# Mutating a nanobody against a Sphingomonadaceae recombinase

The target is a recombinase from Sphingomonadaceae, possibly just one domain of it. The site is a helical stretch near the C-terminus, together with neighboring loops.

Target sequence: MPTAAVRRYWDWLPSVCVLCGGEAVIHHIMHVNYQRISKDDWLVAPLCPQHHNMGNDSVHALGGERPFLARHGVDLVHWSILNRHKYEIGR

Starting nanobody (VHH): QVQLQESGGGLVQPGGSLRLSCAASGTNVGINVMGWYRQAPGKERELVASIAEGEPPLYAESVEGRFTISRDNVKNTLYLQMNSLKPEDTAMYYCRDDIEESWGQGTQVTVSS

The predicted pose of the binder on its target:
Amino acid sequence: MPTAAVRRYWDWLPSVCVLCGGEAVIHHIMHVNYQRISKDDWLVAPLCPQHHNMGNDSVHALGGERPFLARHGVDLVHWSILNRHKYEIGR
Amino acid sequence: QVQLQESGGGLVQPGGSLRLSCAASGTNVGINVMGWYRQAPGKERELVASIAEGEPPLYAESVEGRFTISRDNVKNTLYLQMNSLKPEDTAMYYCRDDIEESWGQGTQVTVSS
């Protein structure tokens, strides 16, 4: 269960899929530089269920953020860090 | 292995300028999300400026208009130009590679009359 601070951050993020604009859920970044990381509630990106884990082109089906970047041209790791910085700067 | 080394700190009078440098190895400052952070005594470390490929730089409100983050991709070096320095800018300044989650050792900036 996320803390109140994390909930405020997630509420601040766009509520639409980074790739398609559809209604999104929170995706936790799985890998950084080919290394699987522990879940970090501050390293996240919104993705619709199709692009999160239900479609053949989802980040889970493709095996992580690097294959997702190669397939779609969207860098979820960079996206998550940039938005964390935007939030940190603006608070 | 990522290594970040800050330099350029020092003692300066209010209104003065300093340029901080962060020499990097084991990472590419030209493509990674890079940041300058600072920590004053008794305070939490805070993001001061951020740079990433394809994005405008970001600045904390307290430094916007006075500080400029930049990088030299040939030298693999990150910079922070600090103008119009104030006593409240006194802090240890750290370079960070936010992709690799790596920190430098820090360089002290002291603004005092």
């Amino acid at each position: 269960m996320p803390t109140a601070a994390v909930r405020r951050y997630w509420d601040w993020l766009p509520s639409v899929c980074v790739l398609c604009g559809g209604e999104a859920v929170i995706h936790h970044i799985m890998h950084v530089n080919y290394q699987r990381i522990s879940k970090d509630d501050w390293l996240v990106a919104p993705l619709c269920p199709q692009h999160h884990n239900m479609g053949n082109d989802s980040v889970h089906a493709l095996g992580g953020e690097r294959p997702f970047l190669a397939r779609h041209g969207v860098d979820l790791v960079h996206w998550s860090i940039l938005n964390r910085h935007k939030y940190e700067i603006g608070r | 292995q990522v290594q970040l080394q800050e330099s350029g700190g020092g003692l300066v009078q209010p209104g003065g300028s300093l340029r901080l440098s962060c020499a990097a190895s084991g990472t590419n400052v030209g493509i990674n999300v890079m940041g300058w952070y600072r920590q004053a005594p008794g305070k939490e470390r805070e993001l001061v400026a951020s740079i990433a490929e394809g994005e405008p730089p970001l600045y904390a409100e307290s430094v916007e208009g006075r500080f400029t983050i930049s990088r030299d991709n040939v030298k693999n070096t990150l910079y922070l130009q600090m103008n119009s320095l104030k006593p409240e800018d006194t802090a240890m300044y750290y370079c960070r590679d936010d992709i690799e989650e790596s920190w430098g050792q820090g360089t002290q900036v002291t603004v005092s009359s």

Every structure and binding outcome here is a computational prediction, and none was measured in an assay. Numbering is sequential along each chain, with no antibody scheme.

In the starting model, nanobody Y37, S50 and D98 hydrogen-bonded to target H85, and D98 formed a salt bridge with target R84. Nanobody V33 and I99 packed against target H78 and I81, while L47 and L58 lay farther along the helix. This design served as the current lead until a mutant replaced it. All mutations are in the nanobody.

## N32D, L58I and D98H

This mutant was predicted to bind far more weakly. No reliable pose emerged, so only the old contacts offered clues. N32 had grazed target H78, and L58 had packed on target H85 and K86. Removing the charge that paired D98 with target R84 was a plausible cause, though not an isolated one.

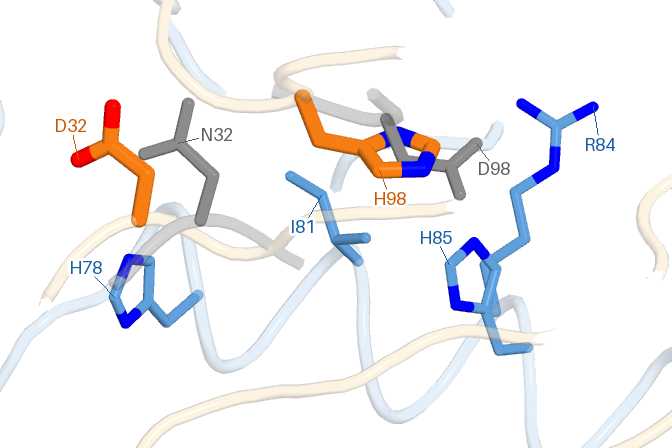
D98H and N32D near target H78, I81, R84 and H85, with old side chains gray, new ones orange and target residues blue. Throughout, dashed lines are the polar contacts of just the one model drawn; a bond that most other predictions lack is treated as absent in the text.

## Y59P and R96Y

Predicted binding weakened, and the model could not place the mutant confidently. Y59 in CDR2 had only brushed target I89, but proline can distort a backbone. Removing R96 from beside the likewise positive target R84 brought no net benefit in this pairing.

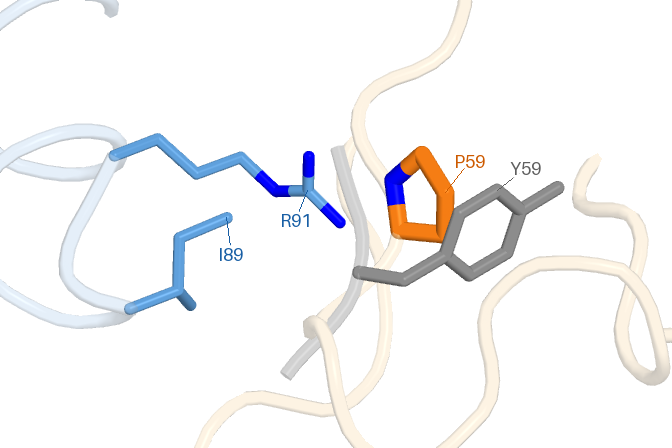
Y59P with target I89 and R91.

## E55K, R96F and I99L

Together these gave much weaker predicted binding, with no dependable pose. E55 had rested on target L82, and I99 on target H78 and I81. The charge reversal, the aromatic at 96 and the reshaped side chain at 99 could not be judged separately.

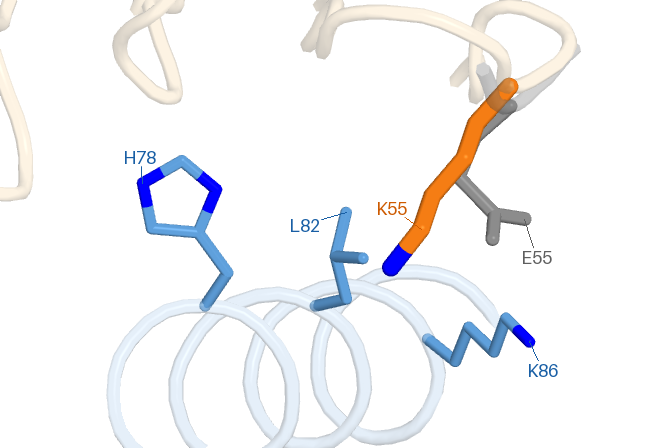
E55K, overlaid on the earlier pose, with target H78, L82 and K86.

## I31T and E100Y

The mutant was predicted to bind about as well as the current lead, which stayed. T31 lost a marginal touch on target H78. In CDR3, Y100 packed against target N33 where E100 had hydrogen-bonded, perhaps an even trade.

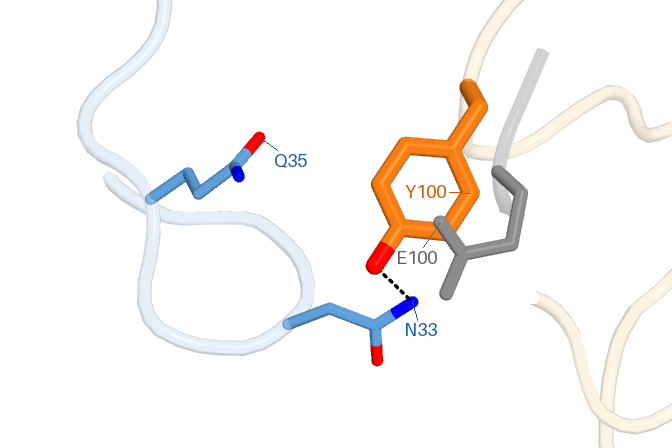
E100Y with target N33 and Q35.

## V33N and I99S

Predicted affinity fell sharply, and no trustworthy pose remained. Both original side chains had packed on target H78 and I81, so making them polar probably stripped that patch of its hydrophobic cover.

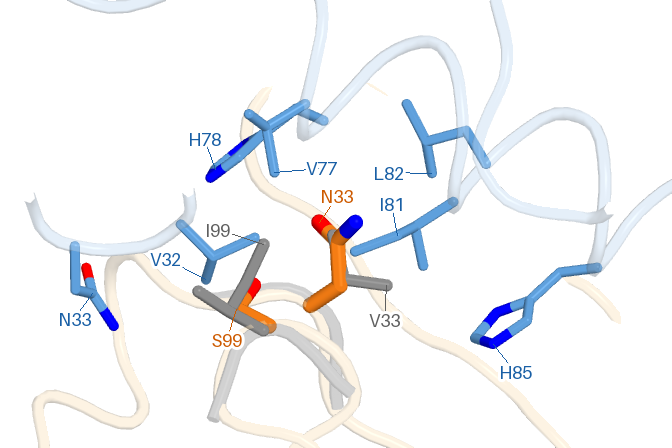
V33N and I99S, overlaid on the earlier pose, with target V32, N33, V77, H78, I81, L82 and H85.

## N32V, L58Y and D98S

Much weaker binding was predicted here too, without a credible pose. Serine could not reproduce D98's salt bridge to target R84, and tyrosine may have crowded target H85 and K86. The part played by N32V was unknown.

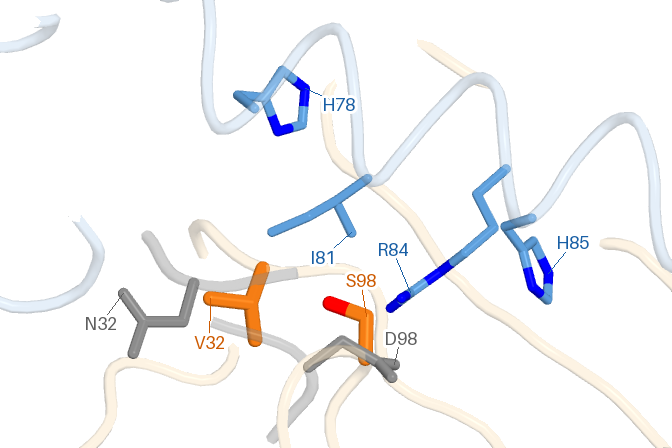
D98S and N32V with target H78, I81, R84 and H85.

## L58Q and E100D

This pair was predicted to bind far more weakly and could not be docked with confidence. Glutamine put a polar group where leucine had packed on target H85 and K86, while the shorter aspartate may have fallen short of target N33.

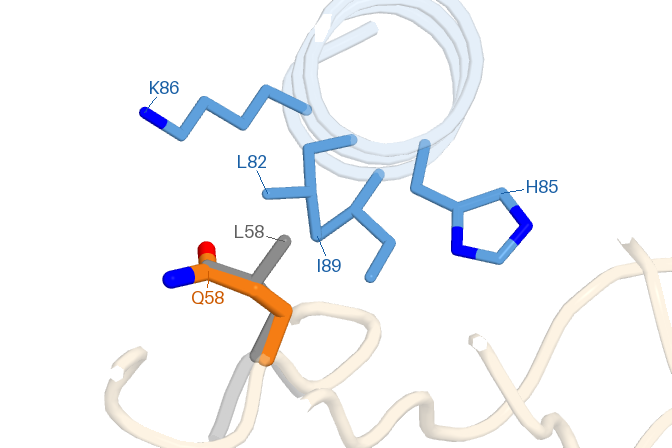
L58Q with target L82, H85, K86 and I89.

## R96W

On its own, R96W weakened predicted binding and left the pose uncertain. Relieving the like-charge contact with target R84 should have helped, so the contacts did not explain this. Tryptophan may simply have been too bulky at the base of CDR3.

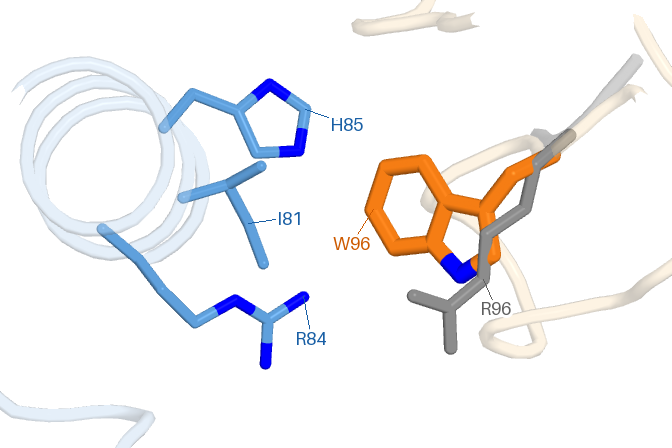
R96W with target I81, R84 and H85.

## N32H, S50D and I99F

The prediction was for much weaker binding, with no settled pose. S50D placed a charge where a small hydroxyl had hydrogen-bonded to target H85. The other mutations put rings near target H78, and any of the three could have contributed.

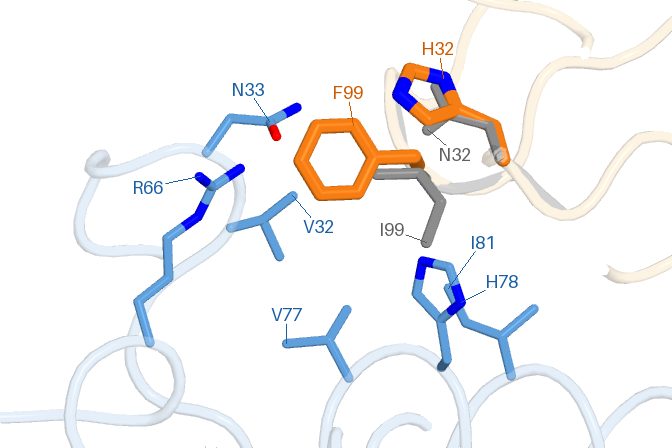
I99F and N32H, overlaid on the earlier pose, with target V32, N33, R66, V77, H78 and I81.

## E100R

This single mutation was predicted to weaken binding severely, and no convincing pose was found. E100 had hydrogen-bonded to target N33. Since tyrosine had been tolerated alongside I31T, the long, positive side chain seemed a likelier problem than the loss of the acid.

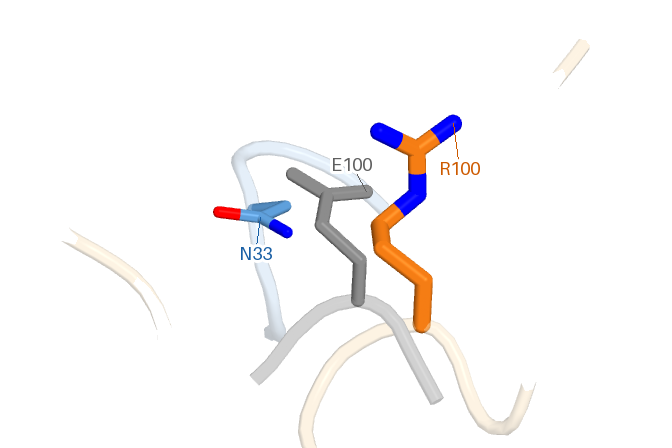
E100R with target N33.

## I31V

Predicted binding was essentially unchanged, and the current lead was kept. Like threonine earlier, valine gave up the faint touch on target H78, suggesting that this CDR1 position contributed little.

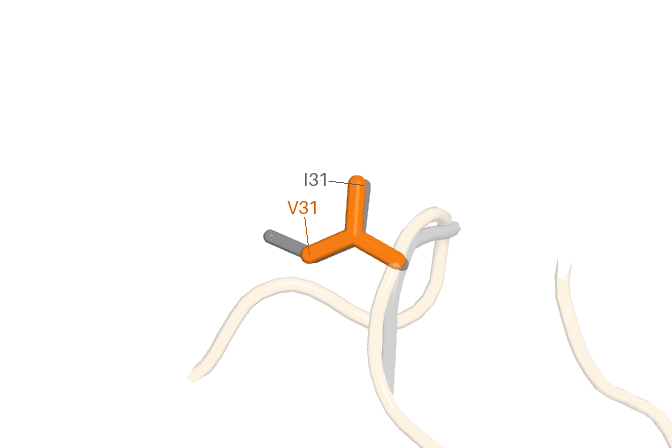
I31V, with no target residue close enough to be drawn.

## A52V and I99F

This mutant was predicted to bind more tightly and became the current lead. In CDR2, V52 lightly touched target H78 as well as L82. F99 left target H78, kept I81 and spread onto N33, Y34 and V77. Nanobody E101 also gained packing on target V32 and a salt bridge to target R36. Broader coverage may have helped, but neither mutation could be credited alone.

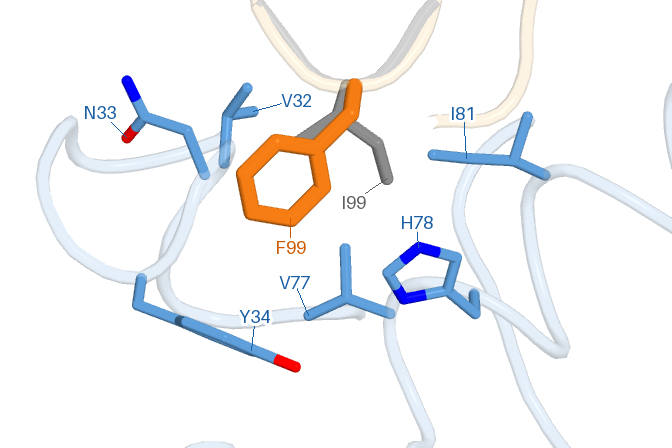
I99F with target V32, N33, Y34, V77, H78 and I81.

## S50T and E101S

Against the new lead, predicted binding was far weaker and the pose unresolved. Serine at 101 could not keep the salt bridge with target R36, and threonine's extra methyl at 50 may have crowded target H85.

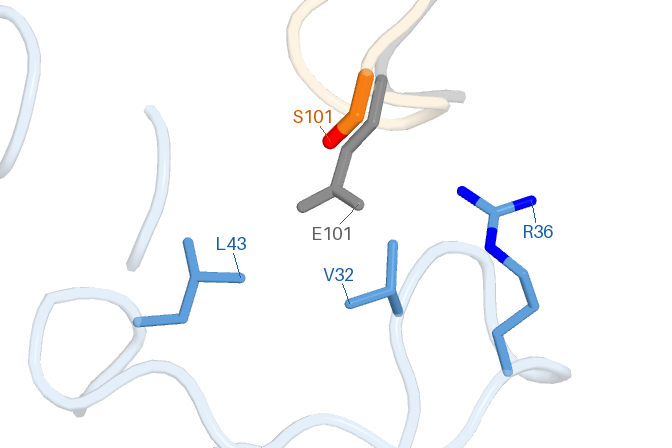
E101S, overlaid on the earlier pose, with target V32, R36 and L43.

## S50T, L58F and F99V

The combination was predicted to bind much more weakly, again without a reliable pose. It added bulk at both 50 and 58 beside target H85, while shrinking the side chain that had spanned target N33, Y34, V77 and I81.

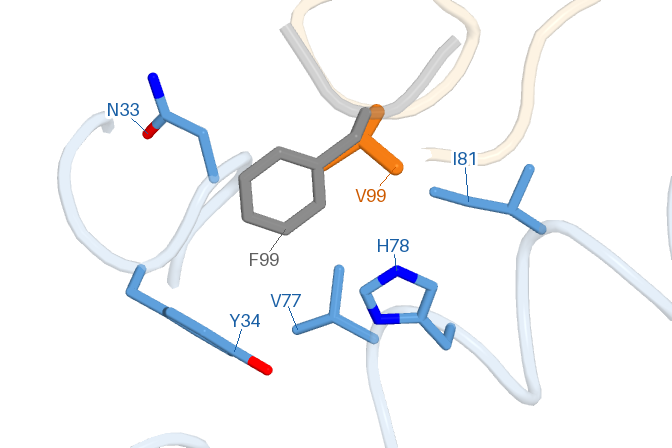
F99V, overlaid on the earlier pose, with target N33, Y34, V77, H78 and I81.

## Y59K, R96K and D98E

Weaker binding was predicted for this mutant. K59 still grazed target I89, and K96 still sat near target R84. In the current lead, D98 had engaged only target H85, whereas the longer E98 also reached I81 and formed a salt bridge with R84. However, F99 lost target Y34, and E101 lost target V32 and R36, which may have outweighed that gain.

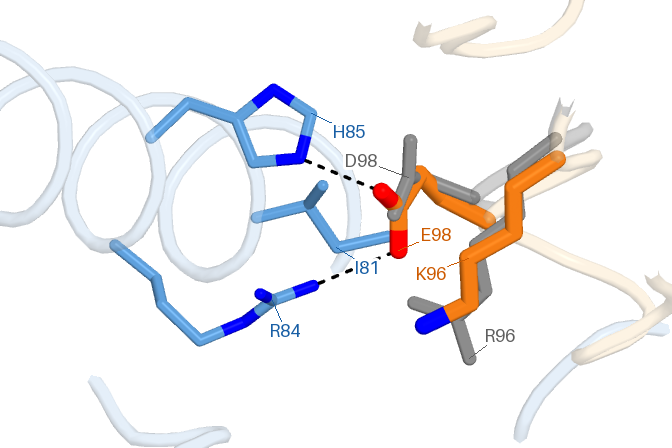
D98E and R96K with target I81, R84 and H85.

## N32K, S50G and D98E

These mutations were predicted to tighten binding, and the mutant took over as the current lead. E98 again bridged to target R84, packed on I81 and hydrogen-bonded to H85. K32 made no steady contact. G50 and Y37 no longer hydrogen-bonded to target H85, and F99 left target I81, but V52 now packed on target L82 and L58 reached target I89. Glycine may have let the helix settle differently, although its effect was not isolated.

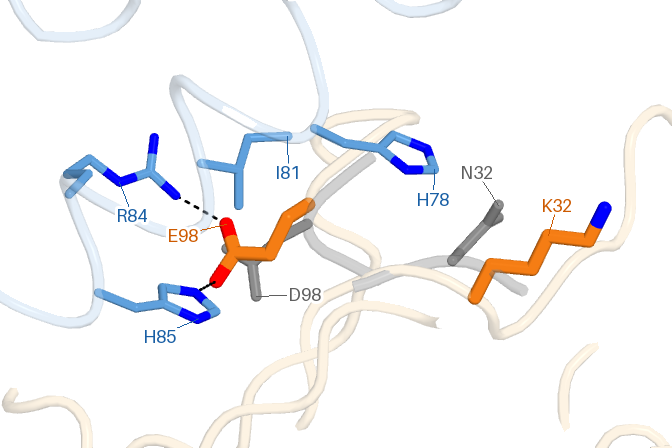
D98E and N32K with target H78, I81, R84 and H85.

## F99L

The leucine mutant was predicted to bind more tightly still and became the current lead. L99 packed on target V32 in place of N33, Y34 and V77, while E101 lost its contacts with target V32 and R36. Leucine against valine is a good hydrophobic match, but the shrinking set of contacts did not readily explain the gain.

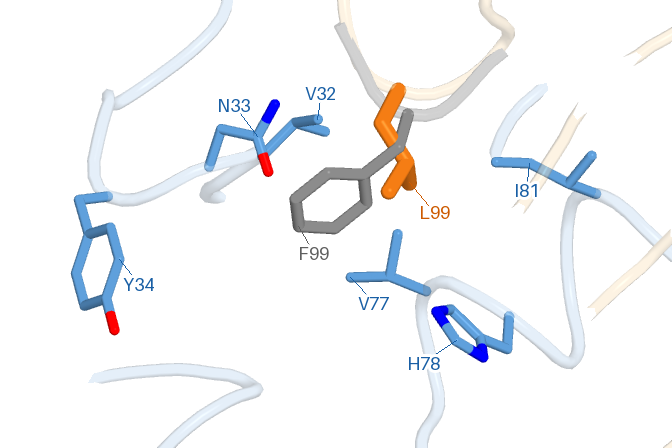
F99L with target V32, N33, Y34, V77, H78 and I81.

## V52S

With serine at 52, predicted binding became far weaker. Valine had packed on target H78 and L82, which serine only skimmed, and nanobody V33 lost target H78 as well. This single change suggested that the patch needed nonpolar bulk.

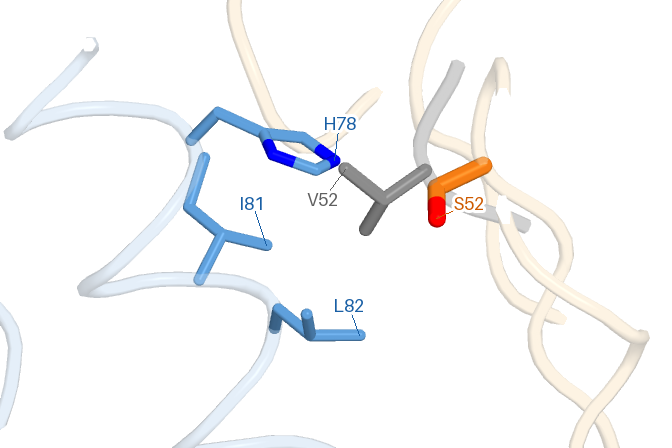
V52S with target H78, I81 and L82.

## I51L and R96P

The mutant was predicted to bind more weakly. L51 lost a light touch on target H85, and P96 made no steady contact, removing the like-charge pairing with target R84. Nanobody M34 and V52 picked up target I81, but V33 lost target H78 and I81, and L99 lost target V32. Proline may have reshaped CDR3.

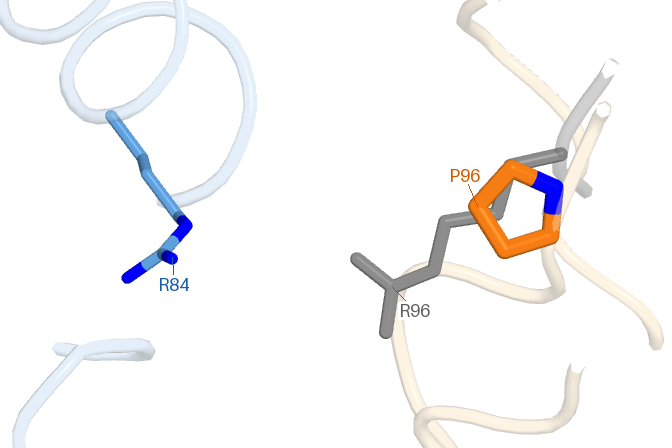
R96P with target R84.

## The final design

The best design overall was the F99L mutant, which differed from the start by N32K, S50G, A52V, D98E and I99L. It was predicted to bind far more tightly than the starting nanobody, with a confidently modelled interface.

Final sequence: QVQLQESGGGLVQPGGSLRLSCAASGTNVGIKVMGWYRQAPGKERELVAGIVEGEPPLYAESVEGRFTISRDNVKNTLYLQMNSLKPEDTAMYYCRDELEESWGQGTQVTVSS

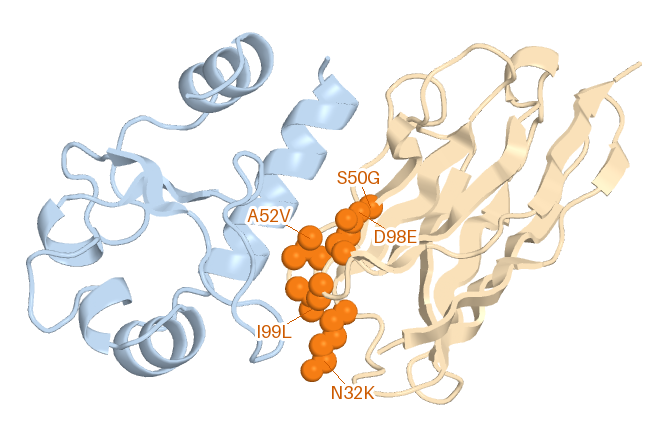
The final complex, with the target pale blue, the nanobody pale orange and side chains that differ from the start as orange spheres.

## What this target wants from a binder

The predictions favored nonpolar cover along the target helix: nanobody V33 and V52 over H78, I81 and L82, and L47 and L58 over H85 and I89. The evidence was clearest at 52, where valine far outperformed serine. An acid at 98 suited target R84 and H85, and a small residue at 50 appeared to suit H85, though both were only changed in combinations.

Near the target loop, the predictions preferred leucine to phenylalanine at 99 in the late lead, with E100 hydrogen-bonding to target N33. They argued against arginine at 100 and, less directly, against polar residues at 33 and 58. They also favored keeping R96: despite its proximity to target R84, every mutant that replaced it was predicted to bind more weakly.